# Fitting a minibinder to a GIY-YIG domain protein

The site on this GIY-YIG domain-containing protein from Sphingomonadaceae posed a problem of mixed chemistry. Aromatic and aliphatic side chains lay among acids and histidines, close to a glycine-containing stretch of accessible backbone. A binder had to cover the nonpolar parts while leaving the polar groups either a partner or access to water.

Target sequence: MIERTPCVYILANRYNGAMYVGVTSNLIGRVLQHREGRFDGHTKKYGILRLVHFEIADTMDAAITREKQLKRWRREWKRNLIEAHNPMWNDLAVGFGLPSLPVALDRTADPGTRPG

Starting minibinder, 93 residues: QKKLSIFASPKFFTKYQQLINEIKPGGSDEKGAKNQAEMGKIIRKKAKKLSPKQKEKLKKGLVKVGKKMDPSLDEKEFSKDVDKFLEFLKKLN

Folding the sequences together gives this model.
Amino acid sequence: MIERTPCVYILANRYNGAMYVGVTSNLIGRVLQHREGRFDGHTKKYGILRLVHFEIADTMDAAITREKQLKRWRREWKRNLIEAHNPMWNDLAVGFGLPSLPVALDRTADPGTRPG
Amino acid sequence: QKKLSIFASPKFFTKYQQLINEIKPGGSDEKGAKNQAEMGKIIRKKAKKLSPKQKEKLKKGLVKVGKKMDPSLDEKEFSKDVDKFLEFLKKLN
């Protein structure tokens, strides 16, 4: 069995945008699957692809427990969690060596929301 | 349960990349990078080739960076978390 690293992660479609909370034992593979459109539903529909937060857990059980906790959190609490260490909601996957999201899929990285 | 969001900090990851380049300078590897994703791949290759002595230096440096960013971190606990982070990065192949 290939050793894997349990992680909880948060995706967003832009700065302070729509969010998705997930859990995986292979963060990079899972992020790639999202970007390839492998999952029908909310993330594909709204382009929720930017990796804005992750946490490494000791076990999958701990990661699943944390995922359930975060899914129940208010939006403001998840925003505070992200911004504690990633205030600009940067795409953390780029640091891991994944390509930047295409401009058409990455709406805006600027702080503050645009009207409309 | 222990959750550390500092590893999700672009600042921390930038310091990680800087430490790798200081510990194992490449000829023109980082000068040849076209973008951050390519730089990330170069850094991963360097990290895989660190000697045990270089890995210890990297770990000590990361612990110092983390303490500077968040002085409330318990150094013994954070050192163990840094080990998990470095193992996580090794598996990103």

All structures and outcomes here were computed, with predicted interfaces rather than experiments deciding each comparison.

In the starting model, the binder's N-terminal loop ran past target Phe54, Glu55 and His85. Helices 1 and 3 met the region around target Phe96, and helix 5 covered a patch including target Leu27, Ile28 and Ile56. Each variant was made from, and compared with, the best design so far, called the reference.

## S5L/R44W

The takeaway for S5L/R44W was that predicted binding deteriorated. Binder Ser5 had hydrogen-bonded to target His85, and Arg44 in helix 3 to the backbone of target Phe96. Trading both for hydrophobic bulk plausibly cost those bonds, though no reliable pose emerged to confirm it.

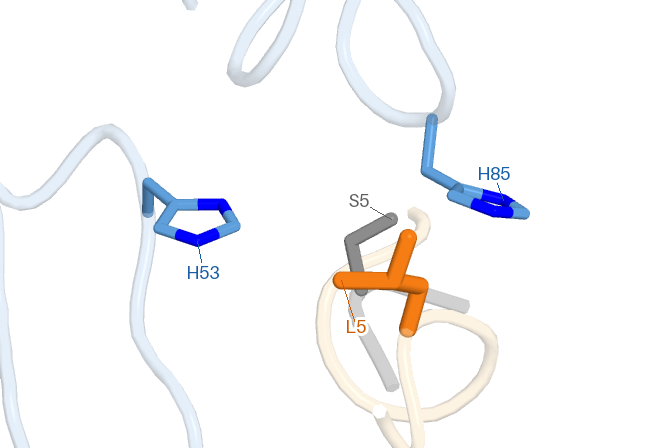
S5L beside target His53 and His85, with the old side chain gray, the new one orange and target residues blue. These views use one predicted model apiece and draw its polar contacts as dashes; the text follows the consensus of the predictions, so the two can differ.

## Q1E/P10A/R44F

For Q1E/P10A/R44F, modelled binding weakened relative to the reference, and the binder's placement became uncertain. Binder Gln1 had only grazed target Ala62, but Pro10 in helix 1 had rested against target Asn86, Asn90 and Leu92. Alanine offered less surface there, and phenylalanine could not replace binder Arg44's hydrogen bond.

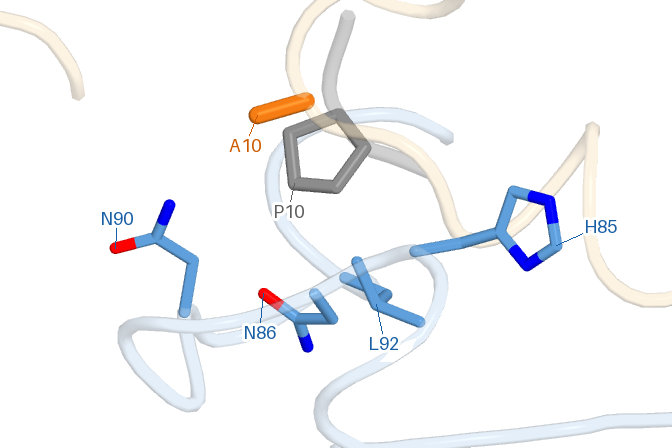
P10A with target His85, Asn86, Asn90 and Leu92.

## G40L/K84R

With G40L/K84R in the binder, predicted binding went down. Gly40 in helix 3 had lightly touched target Gly95 and Gly97, perhaps leaving no room for leucine. Lys84 in helix 5 had formed a salt bridge with target Asp58. Arginine kept the charge, but without a dependable model its fit was unknown.

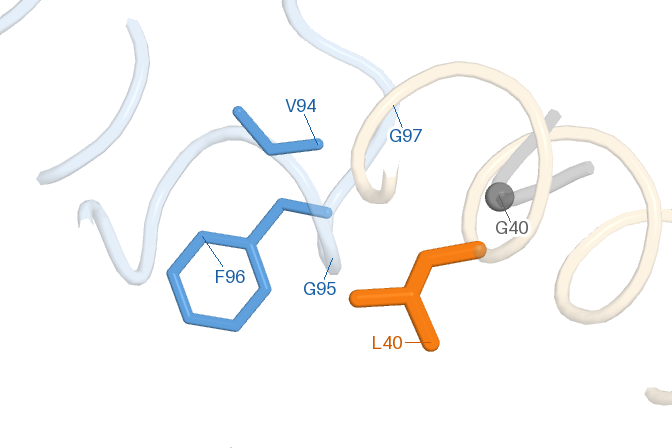
G40L laid onto the reference pose, near target Val94 to Gly97.

## I6N/L89M

The computed call for I6N/L89M was that binding was down, with no settled pose. Binder Ile6 had leaned on target His85, and Leu89 in helix 5 on target Phe96. A polar amide or a more flexible methionine may have covered those rings less well.

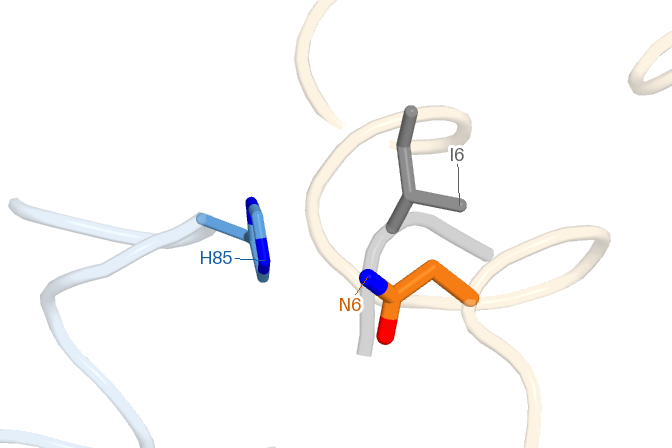
I6N next to target His85.

## A8D/F88D

Against the target, the A8D/F88D form was predicted to perform worse than the reference. Phe88 in helix 5 had sat among target Thr5, Leu27, Phe54, Ile56 and Phe96, and binder Ala8 against that same Phe54. The variant could not be placed confidently, probably because carboxylates are costly to bury against nonpolar surface.

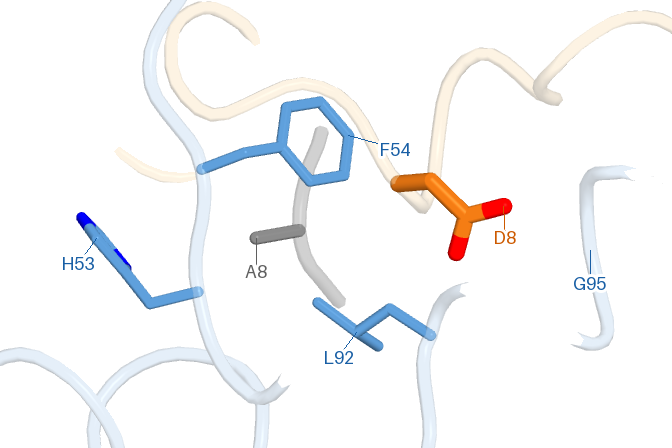
A8D with target His53, Phe54, Leu92 and Gly95.

## S5T/K41Q

For S5T/K41Q, predicted binding held steady, and the changes were not kept. Binder Thr5 retained a hydroxyl and the hydrogen bond to target His85, while also touching target His53 and Glu55. In helix 3, Gln41 lay against target Gly97 as lysine had, suggesting that this contact needed no charge.

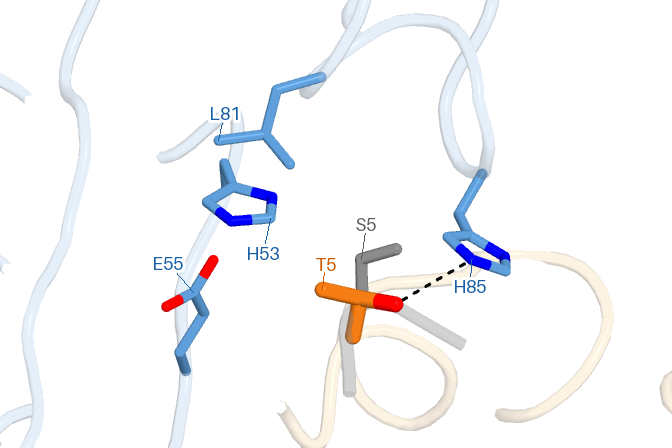
S5T among target His53, Glu55, Leu81 and His85.

## K2Y/K3S/F7E

K2Y/K3S/F7E weakened computed binding relative to the reference and left no trustworthy pose. In the binder's loop, Lys2 had lacked a steady partner, Lys3 had touched target Glu55, and Phe7 had met target Phe54. Removing positive charge near an acid and replacing a ring with a carboxylate were both plausible costs.

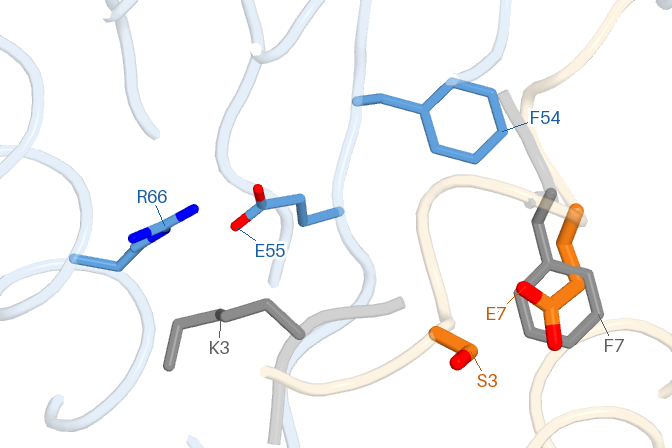
K3S and F7E overlaid on the reference pose, with target Phe54, Glu55 and Arg66.

## K3Y/I6V/K84V

Making K3Y/I6V/K84V lowered predicted binding. Binder Lys3 and Ile6 had contacted target Glu55 and His85, respectively, and valine at binder position 84 could not pair with target Asp58. With the new arrangement unresolved, no single change could be blamed.

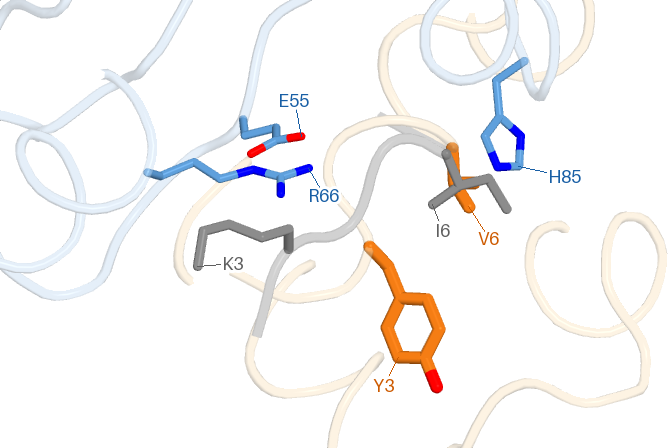
K3Y and I6V laid onto the reference pose, with target Glu55, Arg66 and His85.

## K3R/S5M/G40R

The call for K3R/S5M/G40R was a fall in modelled binding, without a convincing pose. Binder Arg3 preserved the charge near target Glu55, but Met5 lacked a hydroxyl for target His85, and Arg40 may have crowded target Gly95 and Gly97.

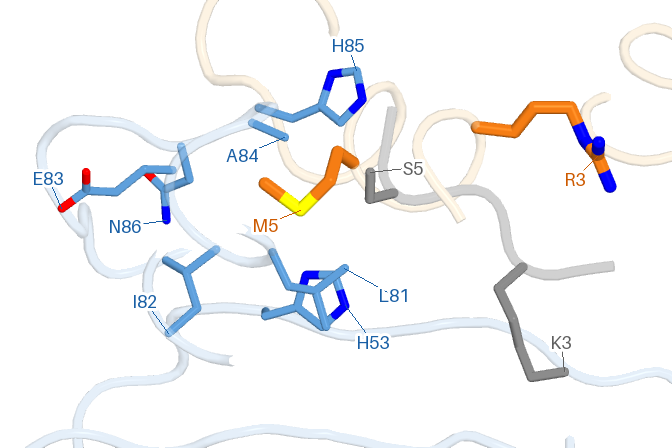
S5M and K3R superposed on the reference pose, with target His53 and Leu81 to Asn86.

## K2L/F88D

The K2L/F88D form fared worse than the reference in prediction and found no clear placement. Binder Lys2 had made no steady contact, so the likelier cause was again aspartate replacing the binder ring that had covered target Leu27, Phe54 and Phe96.

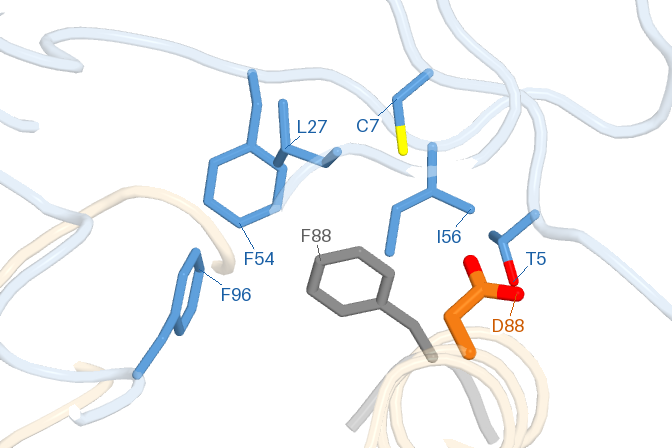
F88D laid onto the reference pose, among target Thr5, Cys7, Leu27, Phe54, Ile56 and Phe96.

## I6L/M39I/F88E

The upshot of I6L/M39I/F88E was poorer predicted binding and an uncertain complex. The changes at binder Ile6, beside target His85, and Met39, without a steady contact in helix 3, were conservative. Glutamate at binder position 88 probably suited the hydrophobic patch no better than aspartate, despite its longer reach.

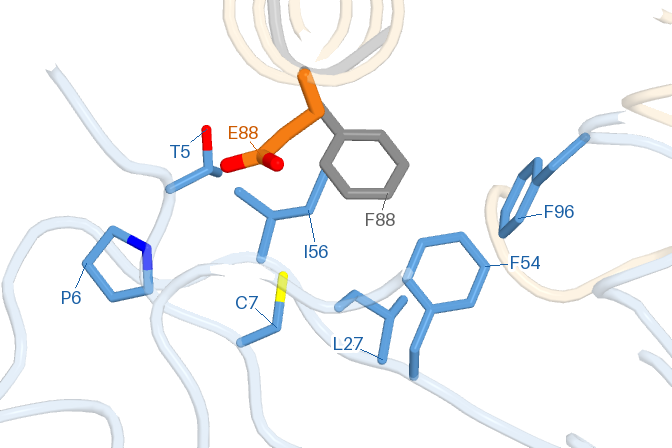
F88E overlaid on the reference pose, with target residues including Leu27, Phe54, Ile56 and Phe96.

## S9A/A37S

With S9A/A37S, computed binding was about unchanged, so the reference stayed. Binder Ala9 still touched target His85 but lost serine's hydrogen bond to its backbone. In helix 3, Ser37 exchanged alanine's contact with target Gly97 for a hydrogen bond to the backbone of target Leu98, and binder Phe85 settled against target Ile56. Gains and losses may have cancelled.

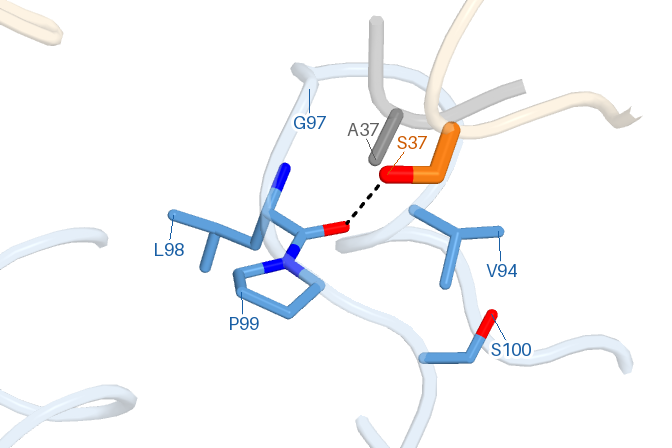
A37S near target Val94 and Gly97 to Ser100.

## P10A/F85L

When P10A/F85L was made, expected binding dropped, and no firm pose remained. Phe85 in helix 5 had only brushed target Ile56. Losing binder Pro10's rigid ring against target Asn86, Asn90 and Leu92 seemed the likelier cost, although neither P10A variant isolated it.

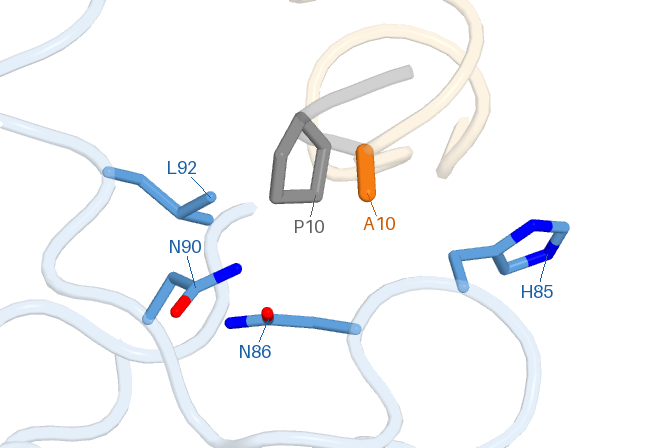
P10A beside target His85, Asn86, Asn90 and Leu92.

## K3Y/K41V/K84R

The prediction for K3Y/K41V/K84R was that binding was down. These binder lysines had met target Glu55, Gly97 and Asp58, respectively. The variant could not be positioned reliably, and the old contacts did not single out a cause.

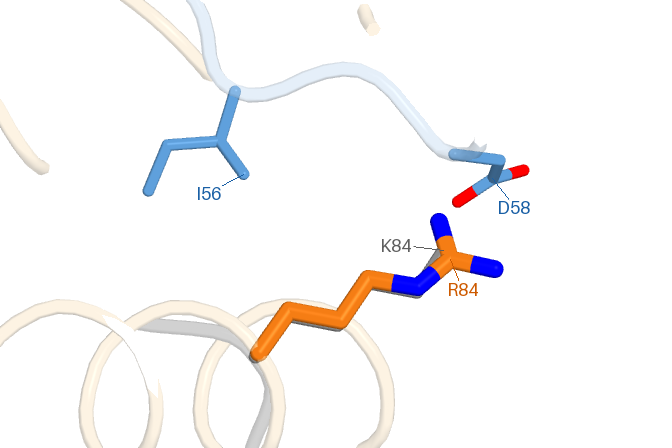
K84R laid onto the reference pose, beside target Ile56 and Asp58.

## Q1E/F7K/A37Q

The Q1E/F7K/A37Q form was modelled as binding less well than the reference, in no definite orientation. Binder Gln1 had been marginal to the interface. Lys7 put a charge where the binder's ring had met target Phe54, and Gln37 may have been too long for alanine's place against target Gly97.

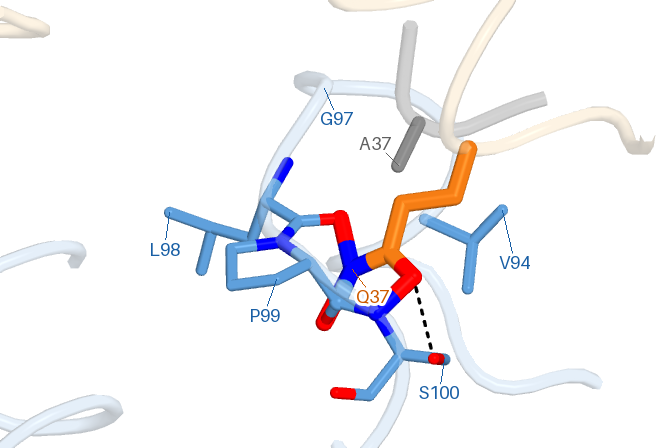
A37Q with target Val94 and Gly97 to Ser100.

## A37S/D81F/E87D

The takeaway for A37S/D81F/E87D was a large improvement in predicted binding, and it became the reference. In helix 5, Asp81 had held no steady contact, whereas Phe81 lay across target Ile56, Ala57 and Asp58. Binder Ser37 again bonded to the backbone of target Leu98. Binder Asp87, replacing an unengaged glutamate, came close to the like charge of target Glu3.

Elsewhere, binder Leu4 gained a backbone-to-backbone hydrogen bond with target Ile56, and binder Phe7 and Lys84 closed onto the same residue. Lys84 lost its salt bridge, which was evidently dispensable here. Since A37S had brought no net gain alongside S9A, replacing an acid with a ring near target Ile56 and Asp58 was the most plausible explanation, though D81F was never tested alone.

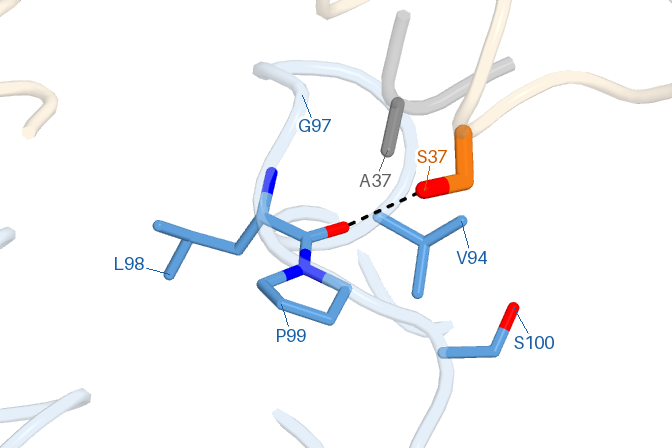
A37S beside target Val94, Gly97, Leu98, Pro99 and Ser100.

## S5V/L92N

For S5V/L92N, computed binding weakened greatly relative to the new reference, and no credible pose survived. Leu92 in helix 5 had covered target Ile28, Phe96 and Leu98, an unpromising setting for asparagine. Binder Val5 resembled the tolerated threonine in shape but lacked a hydroxyl for target His85. Either loss could have mattered.

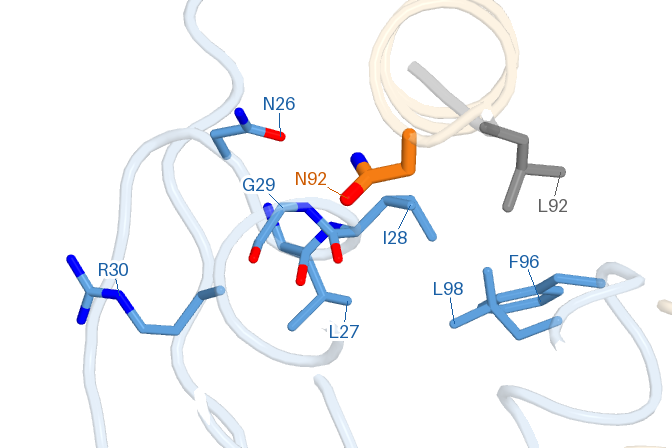
L92N overlaid on the reference pose, with target Asn26 to Arg30, Phe96 and Leu98.

## F13I/F88I

With F13I/F88I in the binder, predicted binding went up, and both changes were carried forward. In helix 1, Ile13 kept the contacts with target Gly95 and Phe96 and added target Leu92. Binder Ile88 kept target Thr5 and Ile28 but exchanged Leu27, Phe54 and Phe96 for Cys7 and Ile56.

Binder Gln17 gained a hydrogen bond to the backbone of target Gly95, and binder Pro10 and Phe85 picked up target Asn90 and Phe96, respectively. Binder Lys91 stopped packing against target Glu3. The smaller side chains may have let the helices settle more closely. Taken with the acidic variants, this suggested that position 88 needed nonpolar bulk but not necessarily a ring.

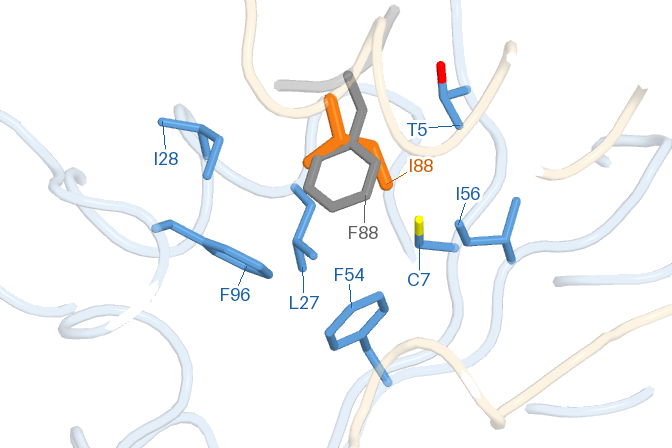
F88I among target Thr5, Cys7, Leu27, Ile28, Phe54, Ile56 and Phe96.

## K3F/D74S

Against the target, the K3F/D74S form was predicted to outperform the reference, and replaced it. Binder Lys3 had by now lain against target Ala57 and Arg66, close to the arginine's positive charge. Phe3 kept both contacts, added target Glu55 and presumably relieved the repulsion, while binder Lys41 lost touch with target Gly97.

Binder position 74, in a loop, made no steady contact either way, so K3F was the likelier contributor. The similar tyrosine had appeared only in poorer variants, but those also altered binder Lys84 and came from the starting design, where Lys3 sat differently.

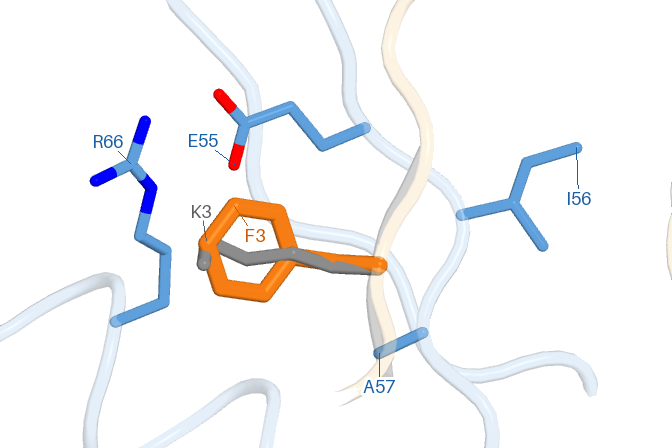
K3F with target Glu55, Ile56, Ala57 and Arg66.

## K3F/F13I/A37S/D74S/D81F/E87D/F88I together

This last reference was the best design overall, with a confidently modelled interface and far better predicted binding than the start.

Final sequence: QKFLSIFASPKFITKYQQLINEIKPGGSDEKGAKNQSEMGKIIRKKAKKLSPKQKEKLKKGLVKVGKKMDPSLSEKEFSKFVDKFLDILKKLN

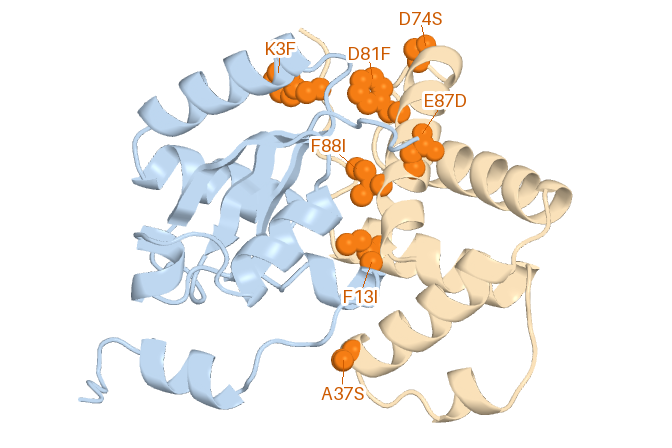
The final complex, with the target pale blue, the binder pale orange and side chains that differ from the start as orange spheres.

## What this target wants from a binder

The predictions favored nonpolar coverage of target Ile28, Ile56 and Phe96 by helix 5, through binder Phe81, Phe85, Ile88, Leu89 and Leu92. Binder Pro10 and Ile13 extended that surface over target Leu92. In the N-terminal loop, they favored Phe7 against target Phe54 and Ile56 and, in the later pose, Phe3 beside target Arg66.

The favored polar contacts mostly used the target's backbone. In the final model, the main chain of binder Lys2 and Leu4 paired with target Asp58 and Ile56, while binder Gln17, Arg44 and Lys91 bonded to the backbone of target Gly95, Gly97 and Glu3. Binder position 5 appeared to need a small hydroxyl-bearing side chain for target His85.

The predictions argued against acids at binder position 88, charges at 7, a polar amide at 92, bulk at 40, and the loss of Pro10 or Arg44. Because every variant combined changes, each of these preferences remained an inference.